Scientist: What are the target and the starting binder?

Colleague: The target is a plastocyanin/azurin family copper-binding protein from Acetobacteraceae, possibly a single domain of it: MRGPIVRLSPGLFLALLPAAATPSVVVPPAVAVDIADFAFGPAEIAVAPGTTIVWTNRDDIPHDVVAADAPRAFRSAPLDTDERFAFRFDREGRFPYYCSLHSRMQGVVVVR

The starting design is a 76-residue minibinder: MDLEKAFSELDDIMIELKDNGVSSEIASKVESQLSNIRVLIEAKEKGLSKSEAKELKKKFKEMQVEIIRLIMAQDQ

Predicted starting complex, target first:
Amino acid sequence: MRGPIVRLSPGLFLALLPAAATPSVVVPPAVAVDIADFAFGPAEIAVAPGTTIVWTNRDDIPHDVVAADAPRAFRSAPLDTDERFAFRFDREGRFPYYCSLHSRMQGVVVVR
Amino acid sequence: MDLEKAFSELDDIMIELKDNGVSSEIASKVESQLSNIRVLIEAKEKGLSKSEAKELKKKFKEMQVEIIRLIMAQDQ
Repeated sequence: MRGPIVRLSPGLFLALLPAAATPSVVVPPAVAVDIADFAFGPAEIAVAPGTTIVWTNRDDIPHDVVAADAPRAFRSAPLDTDERFAFRFDREGRFPYYCSLHSRMQGVVVVR
Repeated sequence: MDLEKAFSELDDIMIELKDNGVSSEIASKVESQLSNIRVLIEAKEKGLSKSEAKELKKKFKEMQVEIIRLIMAQDQ
């Protein structure tokens, strides 16, 4: 009994053009942290492994997001107003961080 | 941006540069720029135009971005 002949025929019109999922669909971030009034809000946040955190700068001055422990797990570029930095936390642990220009601005991500 | 907050930030930037171990060449450049900005901000009560004040705020922000980039480059 010879098999199904319908191999994935590229003639199916609909499958060709939208086969690429658009990579730029912006989904709401799983967890957001605002940078405002020289503070991370919230300063302490607990997330599950695999969670992406997105920092958004709301201040009229630039900040960055820098892991405090060596070796640094993450370090953002300078973030001007409304600019964002995203990082996915895959490993359990405690990740203190700060702004390099304002070292008293401190936060911590707890992954558990 | 209010003036009290701006002056406090100018003072804090120099402390942070020292704590981050920035080279004396970079620290001297930043200190000179901060001094110029402080003088211009203090002169604001003596008749700086609105456009002059806006330009000063822009220069201050640009300097802060550059300082972050310099600290980032040292971290390499």

Every structure and effect described here is computed, not measured.

Scientist: Where does the binder sit?

Colleague: On the target's loops. From binder helix 3, Gln64, Val65, Ile67 and Ile68 cover a nonpolar patch formed by target Pro62, Pro78 and Leu101. Salt bridges flank it, joining binder Lys61 to target Asp60 and Asp80, and binder Asp75 to target Arg72 and Arg75. Helix 1 reaches target Phe38, Leu101 and Ser103.

Scientist: In the first trial, do the binder mutations Ile71Tyr and Asp75Asn weaken or strengthen its grip?

Colleague: They are predicted to weaken it greatly. In the parent sequence, our best design so far, Ile71 rests against target Ser100 and Asp75 pairs with the target arginines. The variant has no reliable modelled placement. Tyrosine adds bulk and asparagine removes a charge, so either could be responsible.

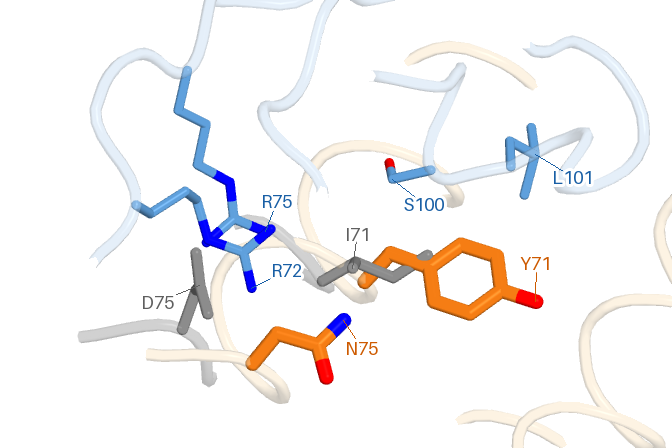
Ile71Tyr and Asp75Asn near target Arg72, Arg75 and Ser100, with old side chains gray, new ones orange and target residues blue. Throughout, dashed lines are the polar contacts of just the one model drawn; the text goes by what most predictions agree on, which may be fewer bonds.

Scientist: Do Met72Trp and Asp75Ile bring about stronger binding than the parent sequence has?

Colleague: No, predicted binding weakens. Binder Met72 lies against target Arg75 and Ala77, but the variant's contacts are uncertain. Isoleucine cannot form aspartate's salt bridges, and a rigid tryptophan may fit less readily than a flexible methionine.

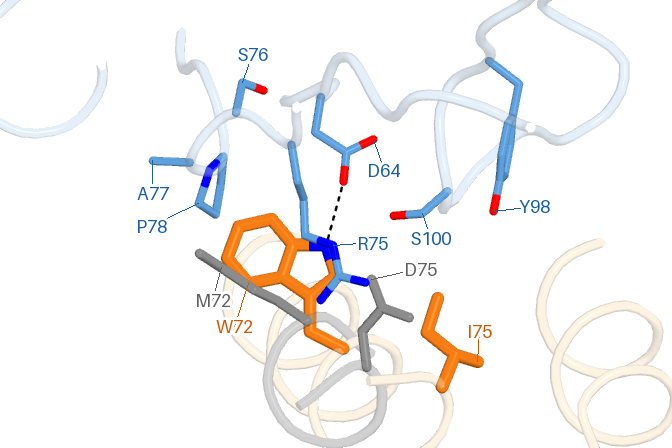
Met72Trp and Asp75Ile with target Arg75, Ala77 and Pro78.

Scientist: If a variant with Lys61Arg and Asp75Gln were built, would it beat the parent sequence?

Colleague: Probably not; it is expected to fall short. Both salt-bridging flanks change, and no dependable pose emerges. Arginine keeps the positive charge facing the target aspartates, whereas glutamine is neutral. Every variant so far loses binder Asp75, which suggests its charge matters, though none changes it alone.

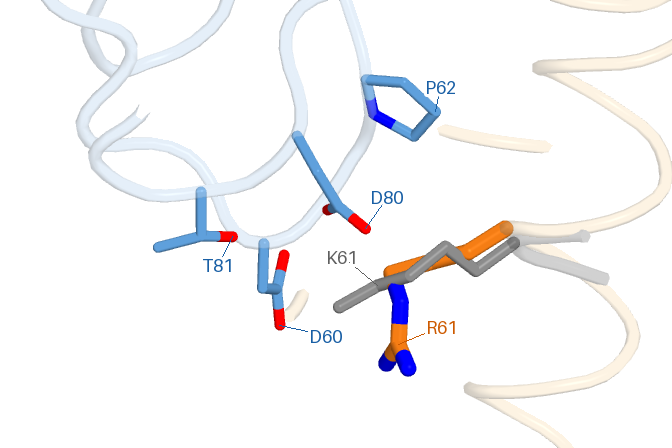
Lys61Arg with target Asp60, Pro62 and Asp80.

Scientist: How does Asp11Lys affect the binder compared with the parent sequence?

Colleague: It probably matches it. Neither side chain at this helix 1 position keeps contact with the target, which may be why reversing the charge matters so little. Binder Lys61 gains a hydrogen bond to the backbone of target Asp60, without evident benefit. The mutation is not kept.

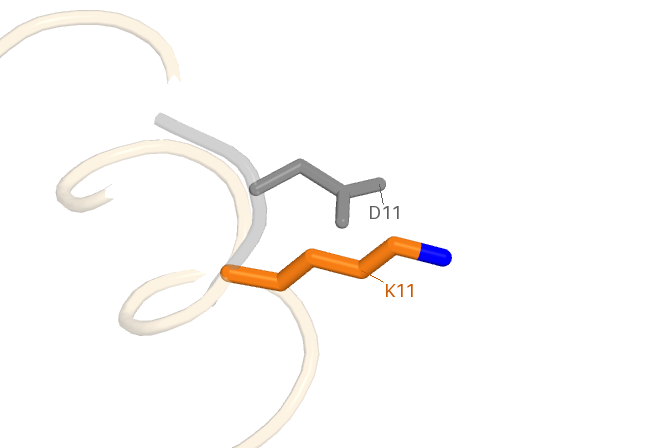
Asp11Lys, with no target residue near enough to draw.

Scientist: How should Ile68Tyr rank against the parent sequence?

Colleague: About level in predicted binding. Binder Ile68 sits among target Pro62, His63, Asp64, Pro78 and Leu101. Tyrosine keeps these, reaches target Cys99, and hydrogen-bonds to the target's His102 and Pro62 backbone, while binder Val65 loses touch with target Pro78. The cost of burying a hydroxyl may offset the gains. The starting design remains the parent sequence.

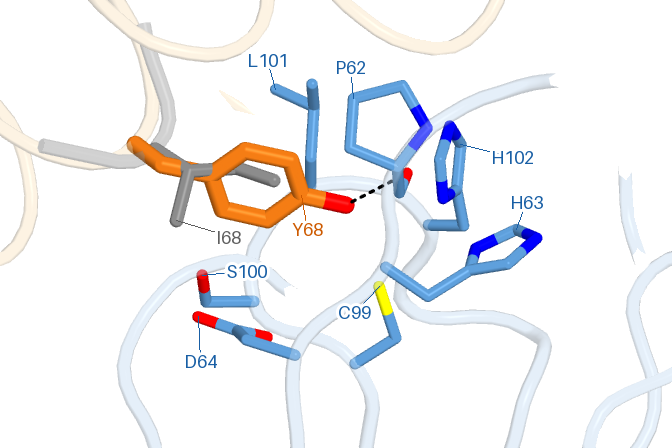
Ile68Tyr with target Pro62, Cys99, Leu101 and His102.

Scientist: Explain what Ile68Phe and Ile71Arg do to binding.

Colleague: They enhance predicted binding, and both are carried forward. Phe68 keeps isoleucine's contacts and adds target Cys99, with no hydroxyl to bury. Arg71 replaces packing against target Ser100 with a hydrogen bond to its backbone. Elsewhere, Glu31 on binder helix 2 meets target Leu101 and hydrogen-bonds to the side chain and backbone of target Ser103. Binder Glu16 gives up its packing and side-chain hydrogen bond with that serine, and binder Val65 leaves target Pro78. Neither mutation can be credited alone.

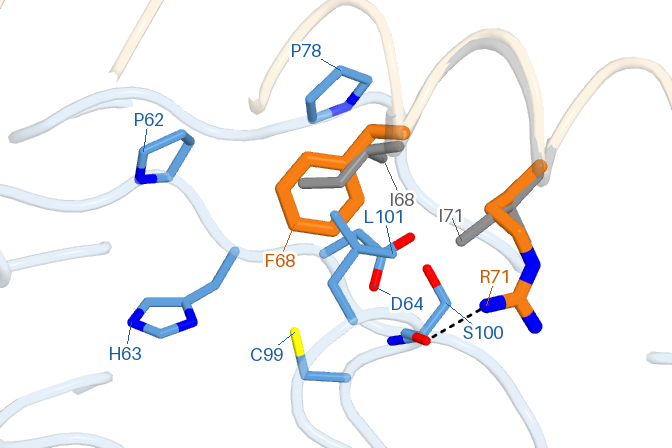
Ile68Phe and Ile71Arg with target Pro62, Pro78, Cys99 and Ser100.

Scientist: Does Leu34Ile weaken or strengthen the grip of this new parent sequence?

Colleague: It sharply weakens the predicted grip. Leu34, on binder helix 2, touches target Leu101, and the variant cannot be placed with confidence. Isoleucine is the same size but branches closer to the backbone, so it may disturb that contact or the helix's own packing.

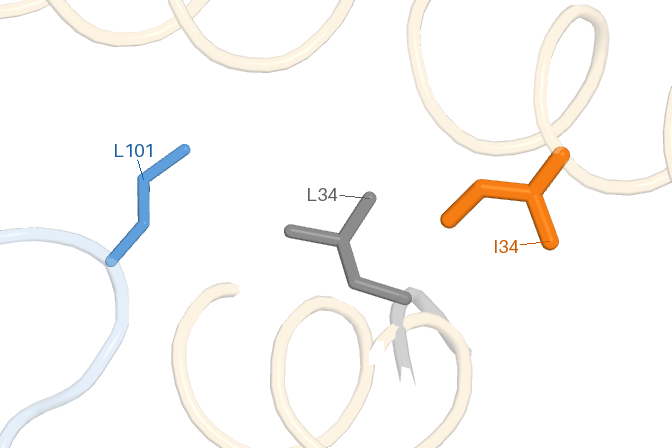
Leu34Ile beside target Leu101, with the variant laid onto the parent sequence's pose.

Scientist: Do Val65Ile and Met72Gly give stronger binding than the parent sequence?

Colleague: Yes, stronger binding is predicted, and both enter the parent sequence. Binder Val65 touches only target Pro62, while the larger isoleucine spans target Pro62 and Pro78. Binder Arg69 also gains contact with Pro78. Gly72 merely grazes target Arg75, giving up methionine's packing there and against target Ala77. The contacts point to Ile65 as the helpful mutation, although this trial cannot separate the two.

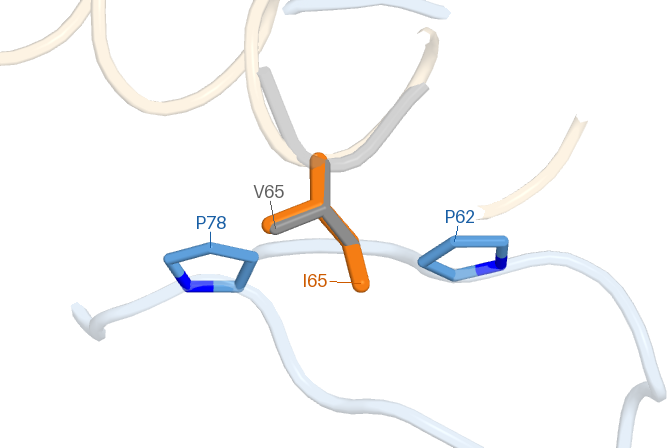
Val65Ile with target Pro62 and Pro78.

Scientist: Would a variant carrying Glu31Phe and Phe68Met beat the parent sequence?

Colleague: Probably not; it is predicted to fall far short. Binder Glu31 lies against target His102 and hydrogen-bonds to target Ser103, whereas Phe31 makes no lasting contact. Met68 retains most of the ring's neighbours but loses target Cys99. Binder Gln64 picks up target Leu101, apparently too little to compensate.

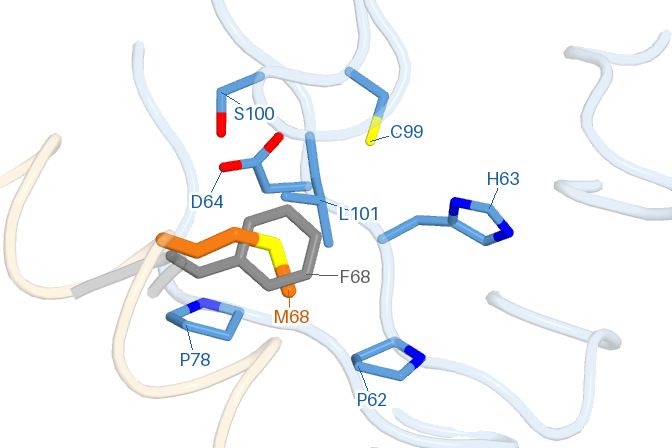
Phe68Met with target Pro62, Pro78, Cys99 and Leu101.

Scientist: Evaluate Glu31Phe together with Arg38Met.

Colleague: That variant probably underperforms the parent sequence by a wide margin. Arg38, on binder helix 2, lies against target Phe38 and Ile61, and the new contacts are unresolved. Phenylalanine cannot supply glutamate's hydrogen bonds to target Ser103, a plausible cause shared with the previous trial, but Met38 may contribute.

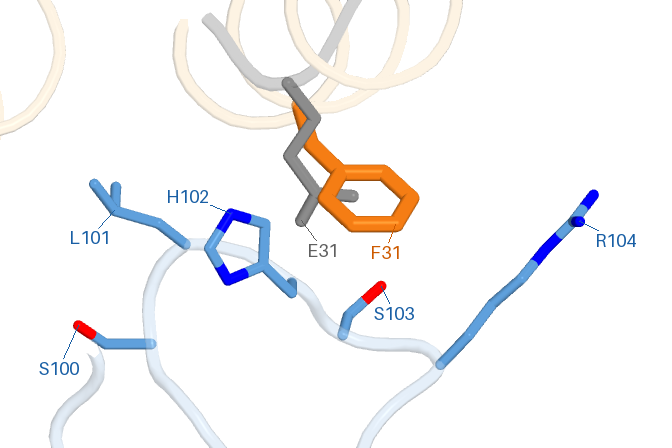
Glu31Phe with target Leu101, His102 and Ser103.

Scientist: Where does Glu31Leu with Phe68Arg rank against the parent sequence?

Colleague: Far below it in predicted binding, with no trustworthy pose. Leucine cannot hydrogen-bond to target Ser103 either, and arginine would bring a charge between the target's prolines and Leu101. Target Asp64 is nearby, but may not repay the cost of burying that charge.

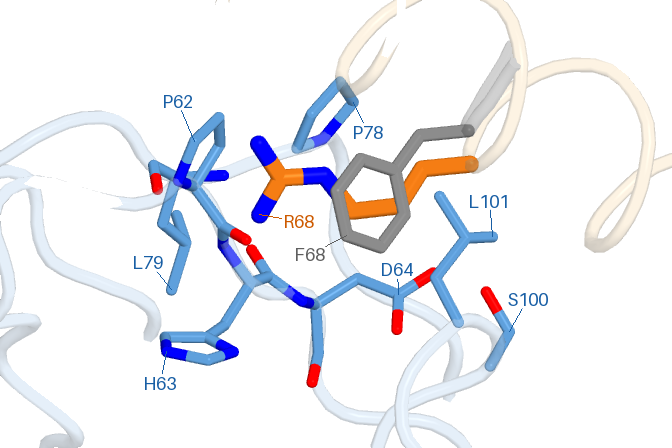
Phe68Arg laid onto the parent sequence's pose, with target Pro62, Asp64, Pro78 and Leu101.

Scientist: What do Ile65Leu and Ile67Phe do to binding?

Colleague: They impair computed binding. Leu65 still touches target Pro62 and Pro78, and Phe67 still touches target Leu101. Binder Gln64 gains target Ile61 and Leu101, while binder Arg69 loses target Pro78. These contacts do not clearly explain the decline.

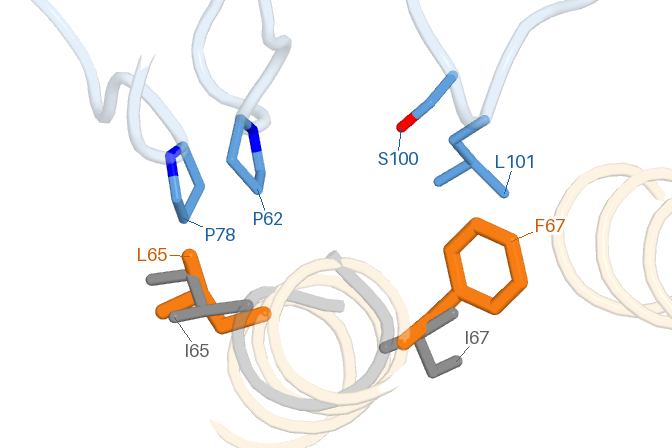
Ile65Leu and Ile67Phe with target Pro62, Pro78 and Leu101.

Scientist: Does Gly72Met loosen or tighten the grip?

Colleague: It tightens the predicted grip and joins the parent sequence. Where glycine only brushes target Arg75, methionine restores packing against target Arg75 and Ala77, and it probably steadies the helix too. So the earlier paired gain appears to come from Ile65, despite the glycine.

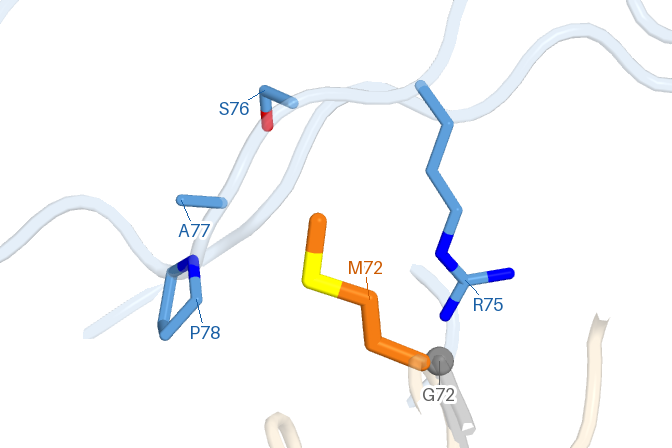
Gly72Met with target Arg75, Ser76, Ala77 and Pro78.

Scientist: Does Glu31Arg bind more strongly than that parent sequence?

Colleague: No, predicted binding weakens severely. Binder Glu31 nestles against target Leu101, His102 and Ser103, while the variant finds no convincing position. Glutamate accepts hydrogen bonds and arginine's side chain donates them, so it probably cannot engage the serine in the same way.

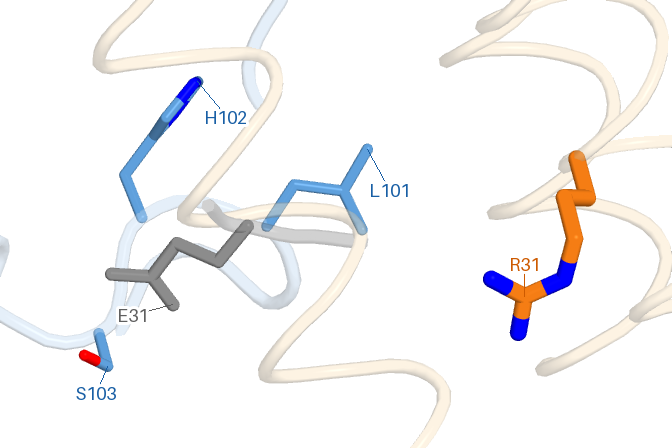
Glu31Arg laid onto the parent sequence's pose, with target Leu101, His102 and Ser103.

Scientist: Assuming Phe68Trp were built, would it beat the parent sequence?

Colleague: Probably not; it is expected to do far worse. Binder Phe68 is surrounded by target Pro62, His63, Asp64, Pro78, Cys99 and Leu101. Tryptophan's double ring may be too large for that space, although the modelled arrangement is too uncertain to confirm this.

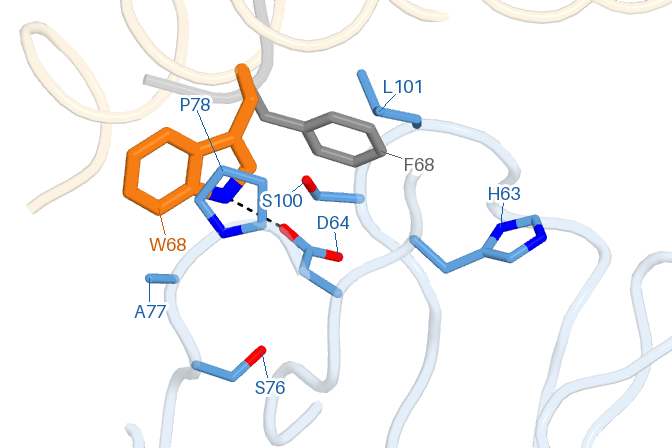
Phe68Trp with target His63, Asp64, Pro78 and Leu101.

Scientist: How does Gln64Tyr with Ile65Val compare with the parent sequence?

Colleague: It probably underperforms it badly. Binder Gln64 touches target Pro62, and Ile65 spans that proline and target Pro78; the variant has no well-defined placement. Valine is tolerated in an earlier parent sequence that differs from this variant only at position 64, so the bulky tyrosine is the likelier main cause.

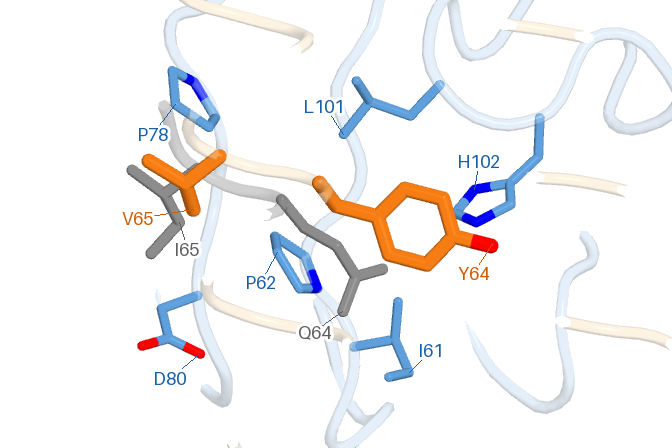
Gln64Tyr and Ile65Val with target Ile61, Pro62, Pro78 and Leu101.

Scientist: Which design is best overall?

Colleague: The one carrying Val65Ile, Ile68Phe and Ile71Arg, with Met72 restored. It is predicted to bind far better than the start, with a confidently modelled interface: MDLEKAFSELDDIMIELKDNGVSSEIASKVESQLSNIRVLIEAKEKGLSKSEAKELKKKFKEMQIEIFRLRMAQDQ

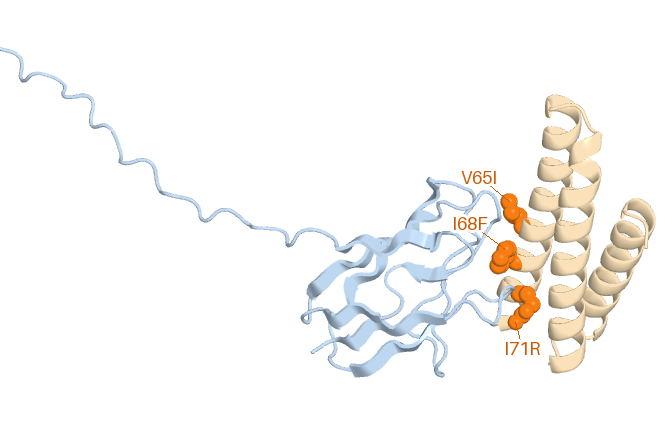
The final complex, with the target pale blue, the binder pale orange and side chains that differ from the start as orange spheres.

Scientist: What does this target want from a binder?

Colleague: The predictions favor a closely fitted nonpolar centre. Binder Phe68 sits between the target's loops, Ile65 spans target Pro62 and Pro78, Leu34 and Ile67 meet target Leu101, and Met72 covers target Arg75 and Ala77. Around that centre they favor matched polar partners: binder Glu31 for target Ser103, binder Arg71 for the backbone of target Ser100, binder Lys61 for target Asp80, and binder Asp75 for target Arg72 and Arg75. Support for binder positions 61, 67, 71 and 75 is less direct, since they change only alongside other mutations.

In the binder, the predictions argue against replacing the acids at 31 and 75, putting glycine at 72, or introducing tryptophan at 68 or tyrosine at 64. Shape appears to count as well as hydrophobicity, since even isoleucine in place of Leu34 is strongly disfavored.